The target is a DUF2789 domain-containing protein from Pseudomonadaceae, and the sequence used here may represent just one domain of it.

Target sequence: MEMPIHKLSTLFDQLGLKSDPASIDAFIGSHMLPDGIKVSEAPFWSPSQAALLKEELLDDADWAPIVDELNERLHPRH

The site was largely helical. On the target, Lys7, Thr10, Asp13, Gln14 and Leu15 formed one part, followed by Gly16 in a loop. Ser48, Gln49, Leu52, Glu56 and Leu57 formed another, and the loop residues Asp60 and Asp62 led into helical Trp63 and Ile66. The binder was a nanobody of 116 residues, numbered sequentially along the chain rather than by an antibody scheme. Nothing here was measured: every structure and outcome is a prediction.

Starting nanobody: EVQLVESGGGLVQAGGSLGLSCSASGLTSRVNTMGWYRQAPGKQREFVARIYALGNADYADTVKGRFTISRDNAKNTVYLQMNSLKPEDTAVYYCSSETFSGTHYWGQGTLVTVSS

Folding the sequences together gives this model.
Amino acid sequence: MEMPIHKLSTLFDQLGLKSDPASIDAFIGSHMLPDGIKVSEAPFWSPSQAALLKEELLDDADWAPIVDELNERLHPRH
Amino acid sequence: EVQLVESGGGLVQAGGSLGLSCSASGLTSRVNTMGWYRQAPGKQREFVARIYALGNADYADTVKGRFTISRDNAKNTVYLQMNSLKPEDTAVYYCSSETFSGTHYWGQGTLVTVSS
Repeated sequence: MEMPIHKLSTLFDQLGLKSDPASIDAFIGSHMLPDGIKVSEAPFWSPSQAALLKEELLDDADWAPIVDELNERLHPRH
Repeated sequence: EVQLVESGGGLVQAGGSLGLSCSASGLTSRVNTMGWYRQAPGKQREFVARIYALGNADYADTVKGRFTISRDNAKNTVYLQMNSLKPEDTAVYYCSSETFSGTHYWGQGTLVTVSS
């Protein structure tokens, strides 16, 4: 299993986001989602980012687990 | 089977421009990073530019402002527009595709010669 932060940085690159560890932490800390809202439906994506997530990344066996990890990171722990 | 085929290389005078293209086939993922690297004689292959799925790009400092990478996802093709060429830009230019795991696929290379 590859390191989680390395995989998140690759996802951030594809989404056009700053992908260094500090920028990833800052993004997560400022974009927390309420329970019941999936990352793919989040309101803060541009239309092209939302389309990439819904139409390409979630249907890809390599990318879908990384999107799921971002989703988990964006939700409060219970 | 992944195949990357470069074209557009040639001889150009310093200060001139040249456009490279790379046609890709056999890629199994629609989300990939495409790029260009170059290797001058006696030197290590070095990064030139890469482009991500949404069209955002990174450039080596030595080419920023002079080179532009772009892609046409419908044709599975990546381009490198090289302007204000210098003799130190002389190299074999390689197209690359980087997989999810960081493995690179490489084309055969196309020679760019910039005369002074």

All mutations were in the nanobody. Each trial was built on, and compared with, the baseline, meaning the best design up to that point.

## Trial 1: position 33

Mutating Thr33 to Asp in CDR1 made the modelled interaction much weaker. The threonine had formed a hydrogen bond with target Gln14, and the variant could not be placed on the target with confidence. Aspartate can accept hydrogen bonds, but it lacks threonine's donor group and brings a charge that is costly to bury. Either difference may have mattered. The starting design remained the baseline.

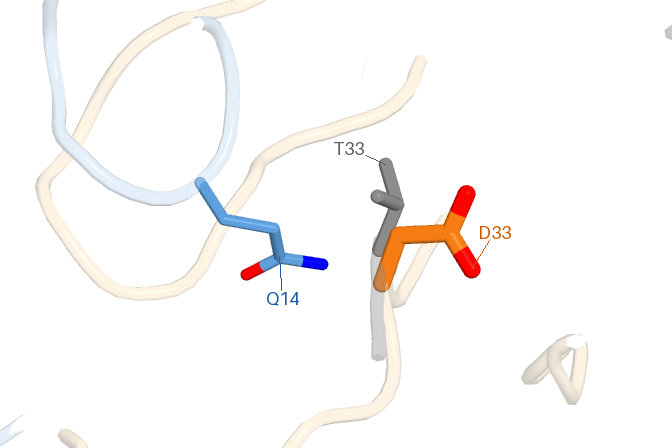
Thr33 to Asp beside target Gln14, with the old side chain in gray, the new one in orange and the target in blue. Each close-up shows one of several predicted models, with close polar atoms joined by dashes; the text follows the consensus of the predictions, so the two can differ.

## Trial 2: position 54

With Leu54 to Thr in CDR2, the modelled interaction weakened sharply. Leucine had nestled against target Leu15, Ser48, Gln49 and Leu52, and no reliable binding mode emerged without it. Threonine is shorter and more polar, so it probably could not cover the greasy patch offered by the two target leucines. The mutation was dropped.

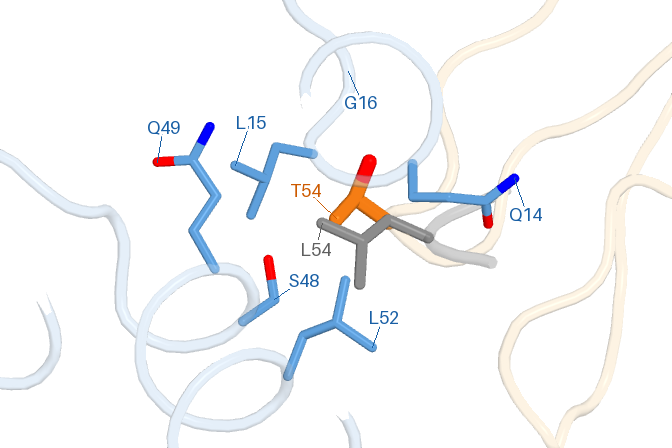
Leu54 to Thr among target Leu15, Ser48, Gln49 and Leu52.

## Trial 3: positions 29, 52 and 54

Ser29 to Lys, Tyr52 to Phe and Leu54 to Glu together gave a far weaker modelled interaction. In the baseline, Ser29 in CDR1 hydrogen-bonded to target Asp60, and Tyr52 in CDR2 lay against target Asp13 and Gln14. The variant had no dependable pose and was set aside. Putting a charge on the patch that Leu54 had covered was the likeliest cause, though the three effects could not be separated.

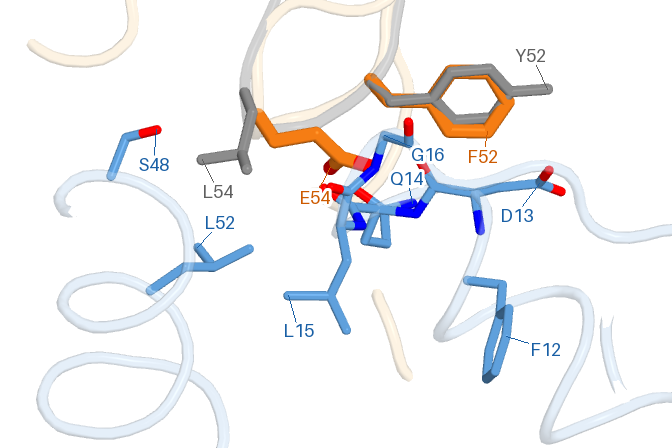
Leu54 to Glu and Tyr52 to Phe, overlaid on the earlier pose near target Asp13, Gln14, Leu15 and Leu52.

## Trial 4: positions 30 and 54

The pair Arg30 to His and Leu54 to Tyr also weakened the modelled interaction greatly. Arg30 in CDR1 had rested on target Glu56 and formed a salt bridge with it, which a shorter, mostly neutral histidine would struggle to reproduce. Tyrosine may also have been too bulky for the leucine's place. The variant's position was too uncertain to test either idea, and the baseline stood.

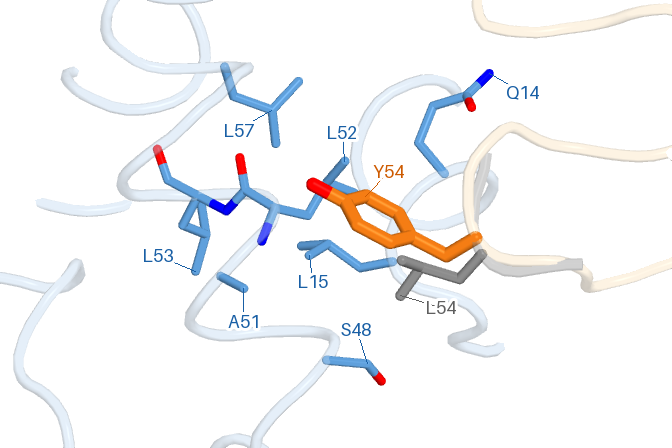
Leu54 to Tyr, overlaid on the earlier pose near target Leu15, Ser48 and Leu52.

## Trial 5: position 100

Changing Phe100 to Leu in CDR3 made the modelled interaction stronger. Both side chains touched target Asp62, Trp63 and Ile66, but leucine reached target Thr10 where phenylalanine had reached Lys7. The backbone of binder Arg30 also gained a hydrogen bond to target Asp60, while that arginine lost its packing on Glu56. A smaller nonpolar side chain seemed to suit the surface around Trp63 and Ile66. This variant became the baseline.

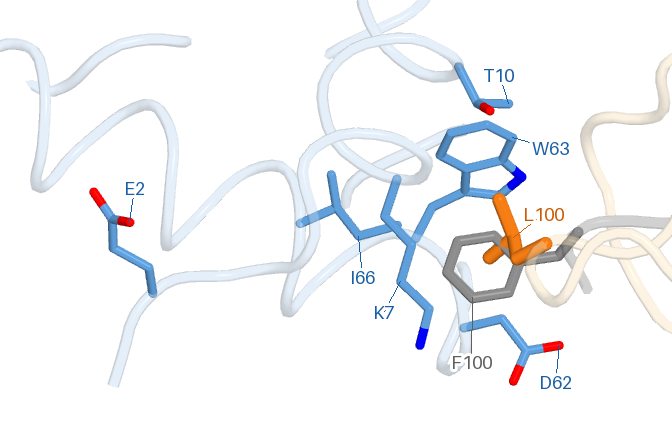
Phe100 to Leu with target Lys7, Thr10, Asp62, Trp63 and Ile66.

## Trial 6: positions 33 and 101

Thr33 to Ser and Ser101 to Asp left the modelled interaction much weaker. No trustworthy pose was found, and neither mutation was kept. Serine retains a hydroxyl that could bond to target Gln14, but lacks the methyl group that may help position it. Ser101 in CDR3 had made no consistent contact, although a negative charge there could be unwelcome near the target's acidic loop.

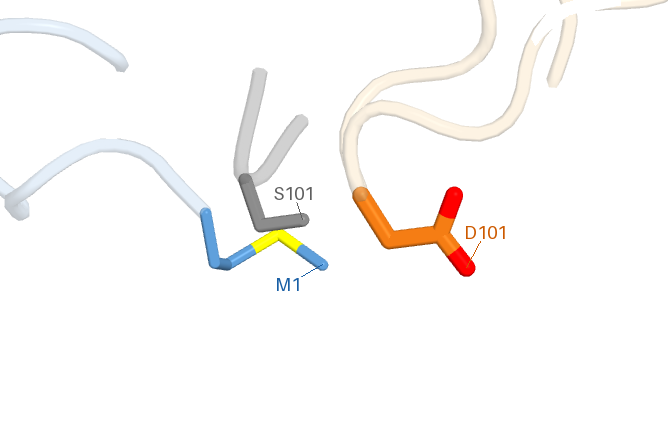
Ser101 to Asp, shown with target Met1.

## Trial 7: positions 58, 100 and 103

A large drop in the strength of the modelled interaction followed Asp58 to Asn, Leu100 to Phe and Thr103 to Tyr. Neither Asp58 in CDR2 nor Thr103 in CDR3 had touched the target steadily. Restoring phenylalanine reversed the favorable change of trial 5, but the starting design had bound in a defined pose with that residue, whereas this variant did not. The contacts did not explain so large a loss. Leu100 stayed.

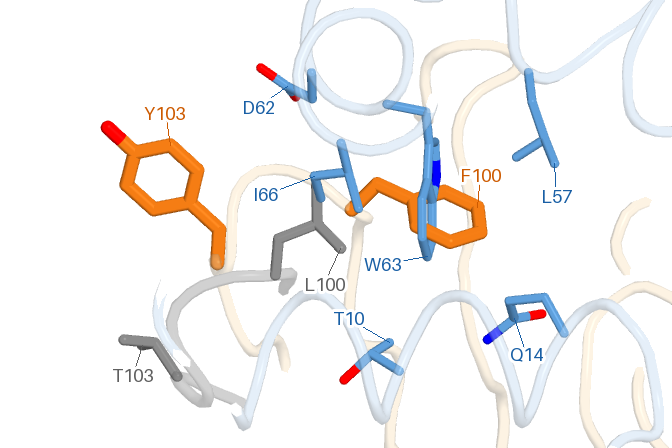
Leu100 to Phe and Thr103 to Tyr, overlaid on the earlier pose near target Thr10, Asp62, Trp63 and Ile66.

## Trial 8: positions 30 and 56

When Arg30 to Leu was combined with Asn56 to Gln, the modelled interaction became far weaker. In this baseline, the arginine formed its salt bridge with target Glu56, hydrogen-bonded to the Glu55 backbone and lay along Asp59 and Asp60. Leucine offers no charge to such an acidic stretch. Binder Asn56 in CDR2 had bonded to the backbone of target Asp13, a link that the longer glutamine might overshoot. The variant lacked a credible pose and was discarded.

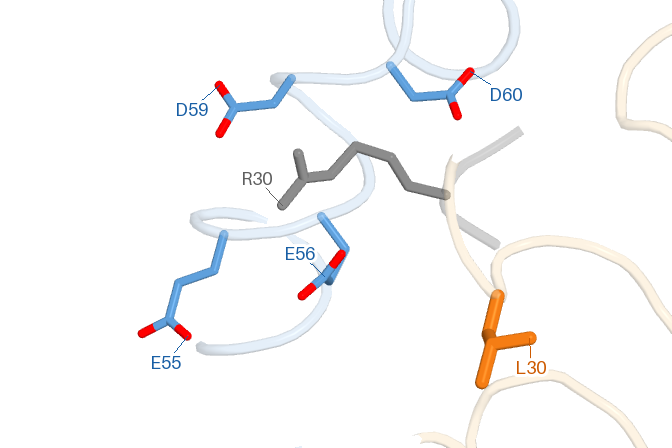
Arg30 to Leu, overlaid on the earlier pose beside target Glu55, Glu56, Asp59 and Asp60.

## Trial 9: positions 31, 100 and 102

Val31 to Leu, Leu100 to His and Gly102 to Asp weakened the modelled interaction. The nanobody shifted on the target. Val31 in CDR1 had touched target Gln14, Leu57 and Trp63, with a backbone hydrogen bond to Trp63, whereas leucine met Leu52, Glu56 and Leu57. His100 left the Trp63 and Ile66 surface to bond with target Asp60, and the new Asp102 sat close to the like charge of target Asp62.

Binder Ser29 and Arg30 traded their hydrogen bonds to target Asp60 for links to Glu56 and Glu55, respectively. These apparently did not make up for the lost grip on Trp63 and the charge repulsion, and the baseline was retained.

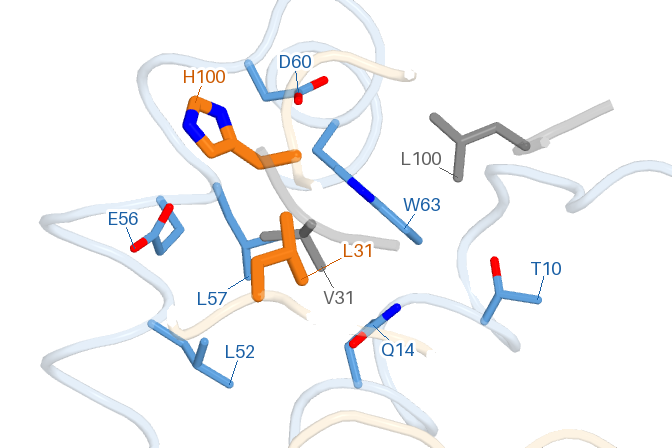
Val31 to Leu and Leu100 to His with target Leu52, Glu56, Leu57, Asp60 and Trp63.

## Trial 10: positions 30, 54 and 102

Arg30 to His, Leu54 to Tyr and Gly102 to Thr produced a much weaker modelled interaction. As in trial 4, the arginine that paired with target Glu56 and the leucine that covered target Leu15 and Leu52 were removed together, and no convincing pose remained. Gly102 had made no steady contact, so the repeated pair was the more likely cause. None of the three was carried forward.

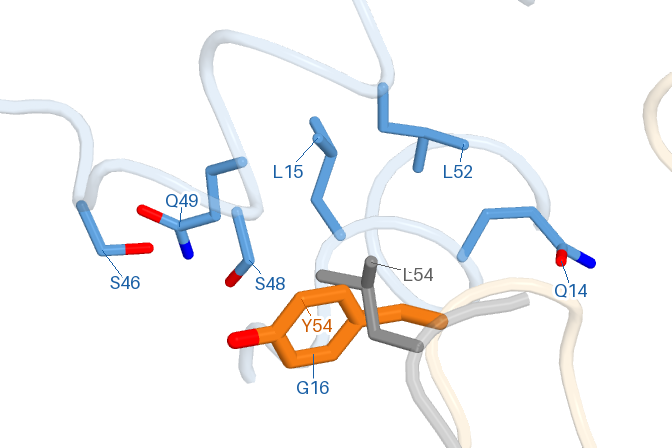
Leu54 to Tyr, overlaid on the earlier pose near target Leu15, Ser48, Gln49 and Leu52.

## Trial 11: positions 29 and 52

With Ser29 to His and Tyr52 to His, the modelled interaction grew stronger. Serine had bonded only to target Asp60, while His29 hydrogen-bonded to and packed against both Asp60 and Asp62. His52 kept the tyrosine's contacts with target Asp13 and Gln14. Binder Val31 gained contact with target Glu56, and the Arg30 backbone lost its bond to Asp60. Histidine's reach and ability to donate hydrogen bonds plausibly suited the acidic loop, but either mutation could have supplied the gain. Both entered the baseline.

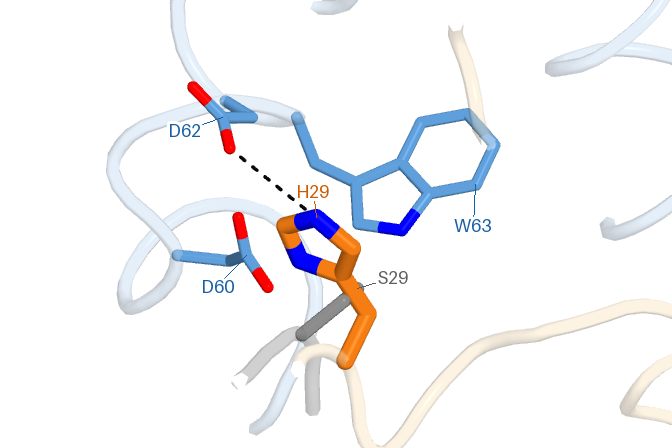
Ser29 to His with target Asp60, Asp62 and Trp63.

## Trial 12: positions 29, 100 and 102

His29 to Ser, Leu100 to Pro and Gly102 to Val strengthened the modelled interaction further. Position 29 returned to bonding with target Asp60 alone, so the histidine's extra contacts were not essential. Proline kept leucine's packing on target Asp62, Trp63 and Ile66. Val102 made no lasting contact, where glycine had only grazed target His6.

The new links came from unchanged neighbors, as binder Thr99 and Ser101 each gained a hydrogen bond to target Asp62. Proline restricts the backbone and may have held CDR3 in a shape that presented them well. All three mutations were adopted.

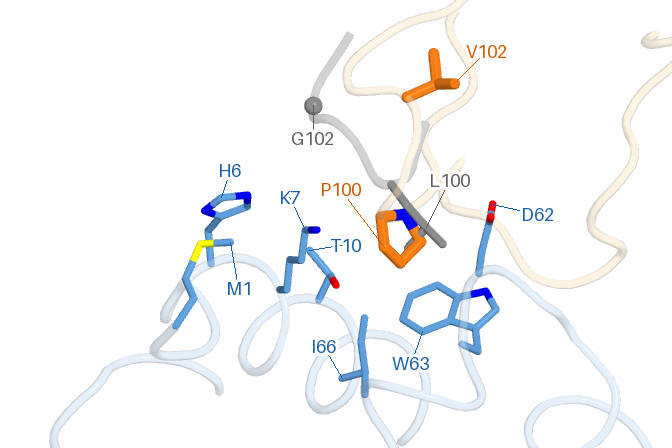
Leu100 to Pro and Gly102 to Val with target His6, Asp62, Trp63 and Ile66.

## Trial 13: positions 30 and 32

The modelled interaction was far weaker after Arg30 to Ser and Asn32 to Ile in CDR1. Ser30 still hydrogen-bonded to target Glu56, and its backbone bonded to Asp60, but the salt bridge was gone. Binder Thr99 also lost its bond to target Asp62. Position 32 only brushed target Gln14 before and after. This suggested that a neutral bond was a poor substitute for the charge pair, though isoleucine could also have disturbed the loop. The baseline was unchanged.

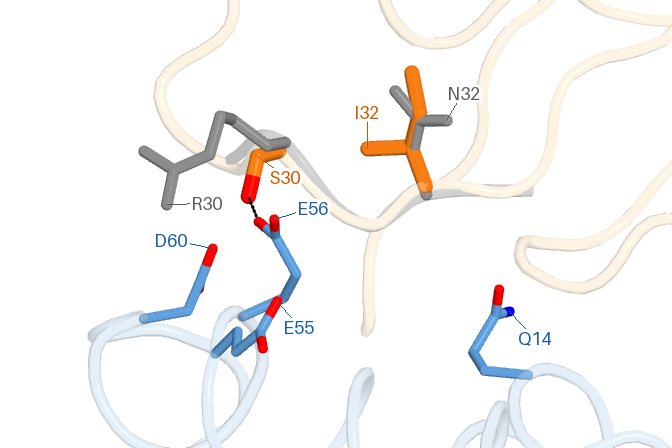
Arg30 to Ser and Asn32 to Ile with target Gln14, Glu55, Glu56 and Asp60.

## Trial 14: positions 33, 52 and 53

Thr33 to Ile, His52 to Gln and Ala53 to Asp greatly weakened the modelled interaction. All three original residues had met target Gln14: Thr33 through a hydrogen bond, His52 through packing, and Ala53 in CDR2 through packing and a backbone hydrogen bond. Isoleucine has no hydroxyl, and aspartate would put a charge where alanine had touched target Leu52. With no reliable pose, the individual effects remained unclear, and the variant was dropped.

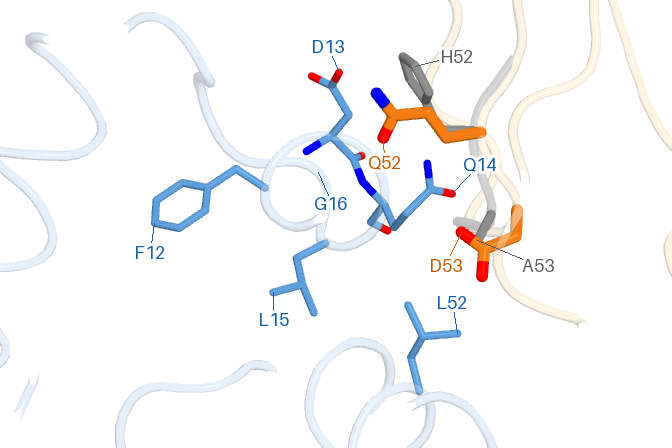
His52 to Gln and Ala53 to Asp, overlaid on the earlier pose near target Asp13, Gln14 and Leu52.

## Trial 15: positions 99, 100 and 101

Rewriting CDR3 with Thr99 to Gln, Pro100 to Lys and Ser101 to Gln made the modelled interaction much weaker. The pose moved, both hydrogen bonds to target Asp62 disappeared, and position 100 left Trp63 and Ile66. Lys100 scarcely reached target His6 and Asp62, while Gln101 skimmed Met3, Pro4 and Ile5. Binder Arg30 and Val31 gained some packing, but long, flexible side chains appeared to fit here less well than the compact originals, which were kept.

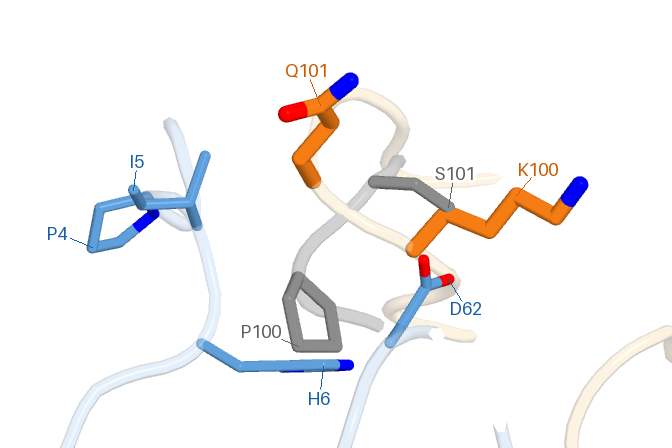
Pro100 to Lys and Ser101 to Gln near target Pro4, Ile5, His6 and Asp62, with the old binder overlaid on the new pose.

## Trial 16: positions 54 and 99

Leu54 to Gln with Thr99 to Ile brought a steep weakening of the modelled interaction. Glutamine is close to leucine in size but would present a polar amide to target Leu15 and Leu52. Isoleucine could not reproduce the threonine side chain's hydrogen bonding near target Asp62. The variant could not be confidently positioned, and the baseline held.

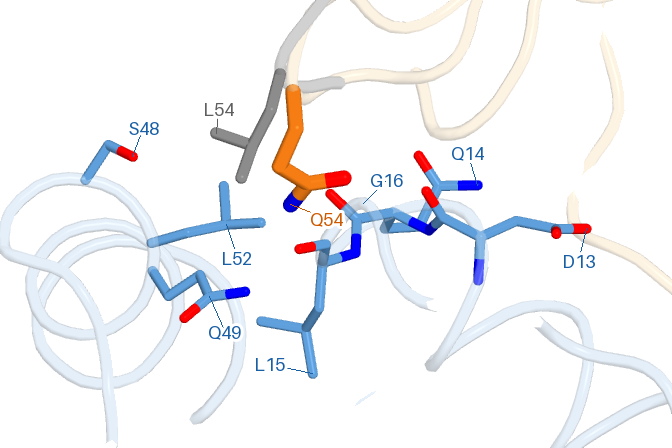
Leu54 to Gln, overlaid on the earlier pose near target Leu15, Ser48, Gln49 and Leu52.

## Trial 17: positions 30, 33 and 54

Under Arg30 to Ile, Thr33 to Phe and Leu54 to Asp, the modelled interaction was far weaker. Nonpolar side chains replaced the partners of target Glu56 and Gln14, while a charged one replaced the partner of Leu15 and Leu52. Any of these mismatches could have accounted for the lack of a dependable pose. The mutations were not kept.

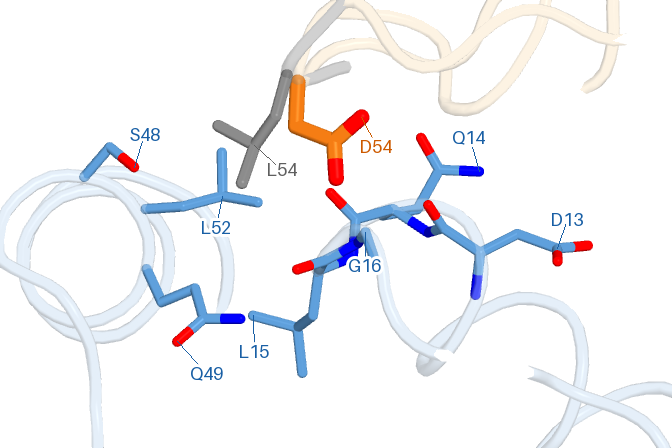
Leu54 to Asp, overlaid on the earlier pose near target Gln14, Leu15, Ser48 and Leu52.

## Trial 18: position 100

Returning Pro100 to Leu weakened the modelled interaction. Leucine kept the contacts with target Asp62, Trp63 and Ile66 and added Thr10, yet binder Thr99 and Ser101 both lost their hydrogen bonds to Asp62. This single mutation tied those bonds to the proline and supported the idea that its value lay in shaping the loop. Pro100 was retained.

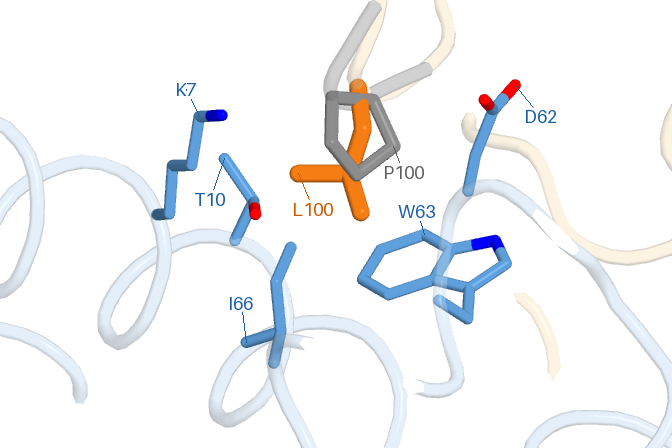
Pro100 to Leu with target Thr10, Asp62, Trp63 and Ile66.

## The resulting design

The best design was the one from trial 12, which differed from the start by Tyr52 to His, Phe100 to Pro and Gly102 to Val. Its modelled interaction was far stronger than that of the starting nanobody, although the predicted interface was only moderately confident.

Final nanobody: EVQLVESGGGLVQAGGSLGLSCSASGLTSRVNTMGWYRQAPGKQREFVARIHALGNADYADTVKGRFTISRDNAKNTVYLQMNSLKPEDTAVYYCSSETPSVTHYWGQGTLVTVSS

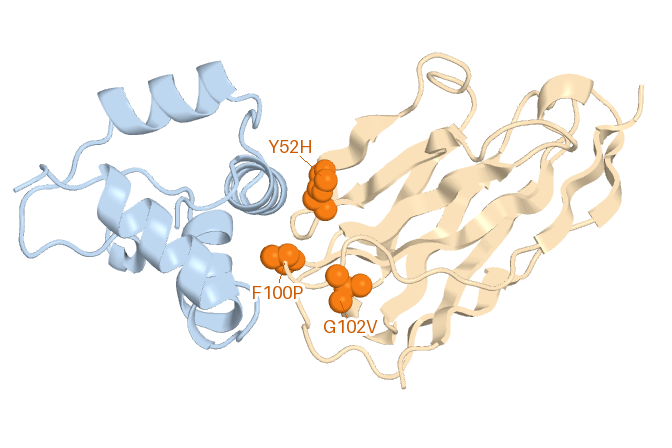
The whole final complex, with the target in pale blue, the binder in pale orange and the side chains that differ from the start as orange spheres.

## What the predictions favor

In CDR2, the predictions favored leucine at 54 against target Leu15 and Leu52. Every variant with a polar, charged or aromatic replacement fared much worse, though only threonine was tested alone. Target Gln14 was held by binder Thr33, Ala53 and a ring at 52, with binder Asn56 bonding to the nearby Asp13 backbone. Threonine was preferred at 33, and aspartate there was enough to undo the predicted pose.

In CDR1, the predictions favored arginine at 30 opposite target Glu56 and a compact valine at 31 against Leu57 and Trp63, although both were only ever changed alongside other residues. Position 29 accommodated serine or histidine as a hydrogen-bond partner for target Asp60.

In CDR3, they favored a compact nonpolar residue at 100 on target Trp63 and Ile66, with proline ahead of leucine and leucine ahead of phenylalanine. Small hydroxyl-bearing residues at 99 and 101 could then bond to target Asp62. The separate contributions of binder His52 and Val102 were never established. The changes to avoid, on these predictions, are charge on the target's leucine patch, loss of the arginine, acidic residues near target Asp62, and long polar side chains across positions 99 to 101.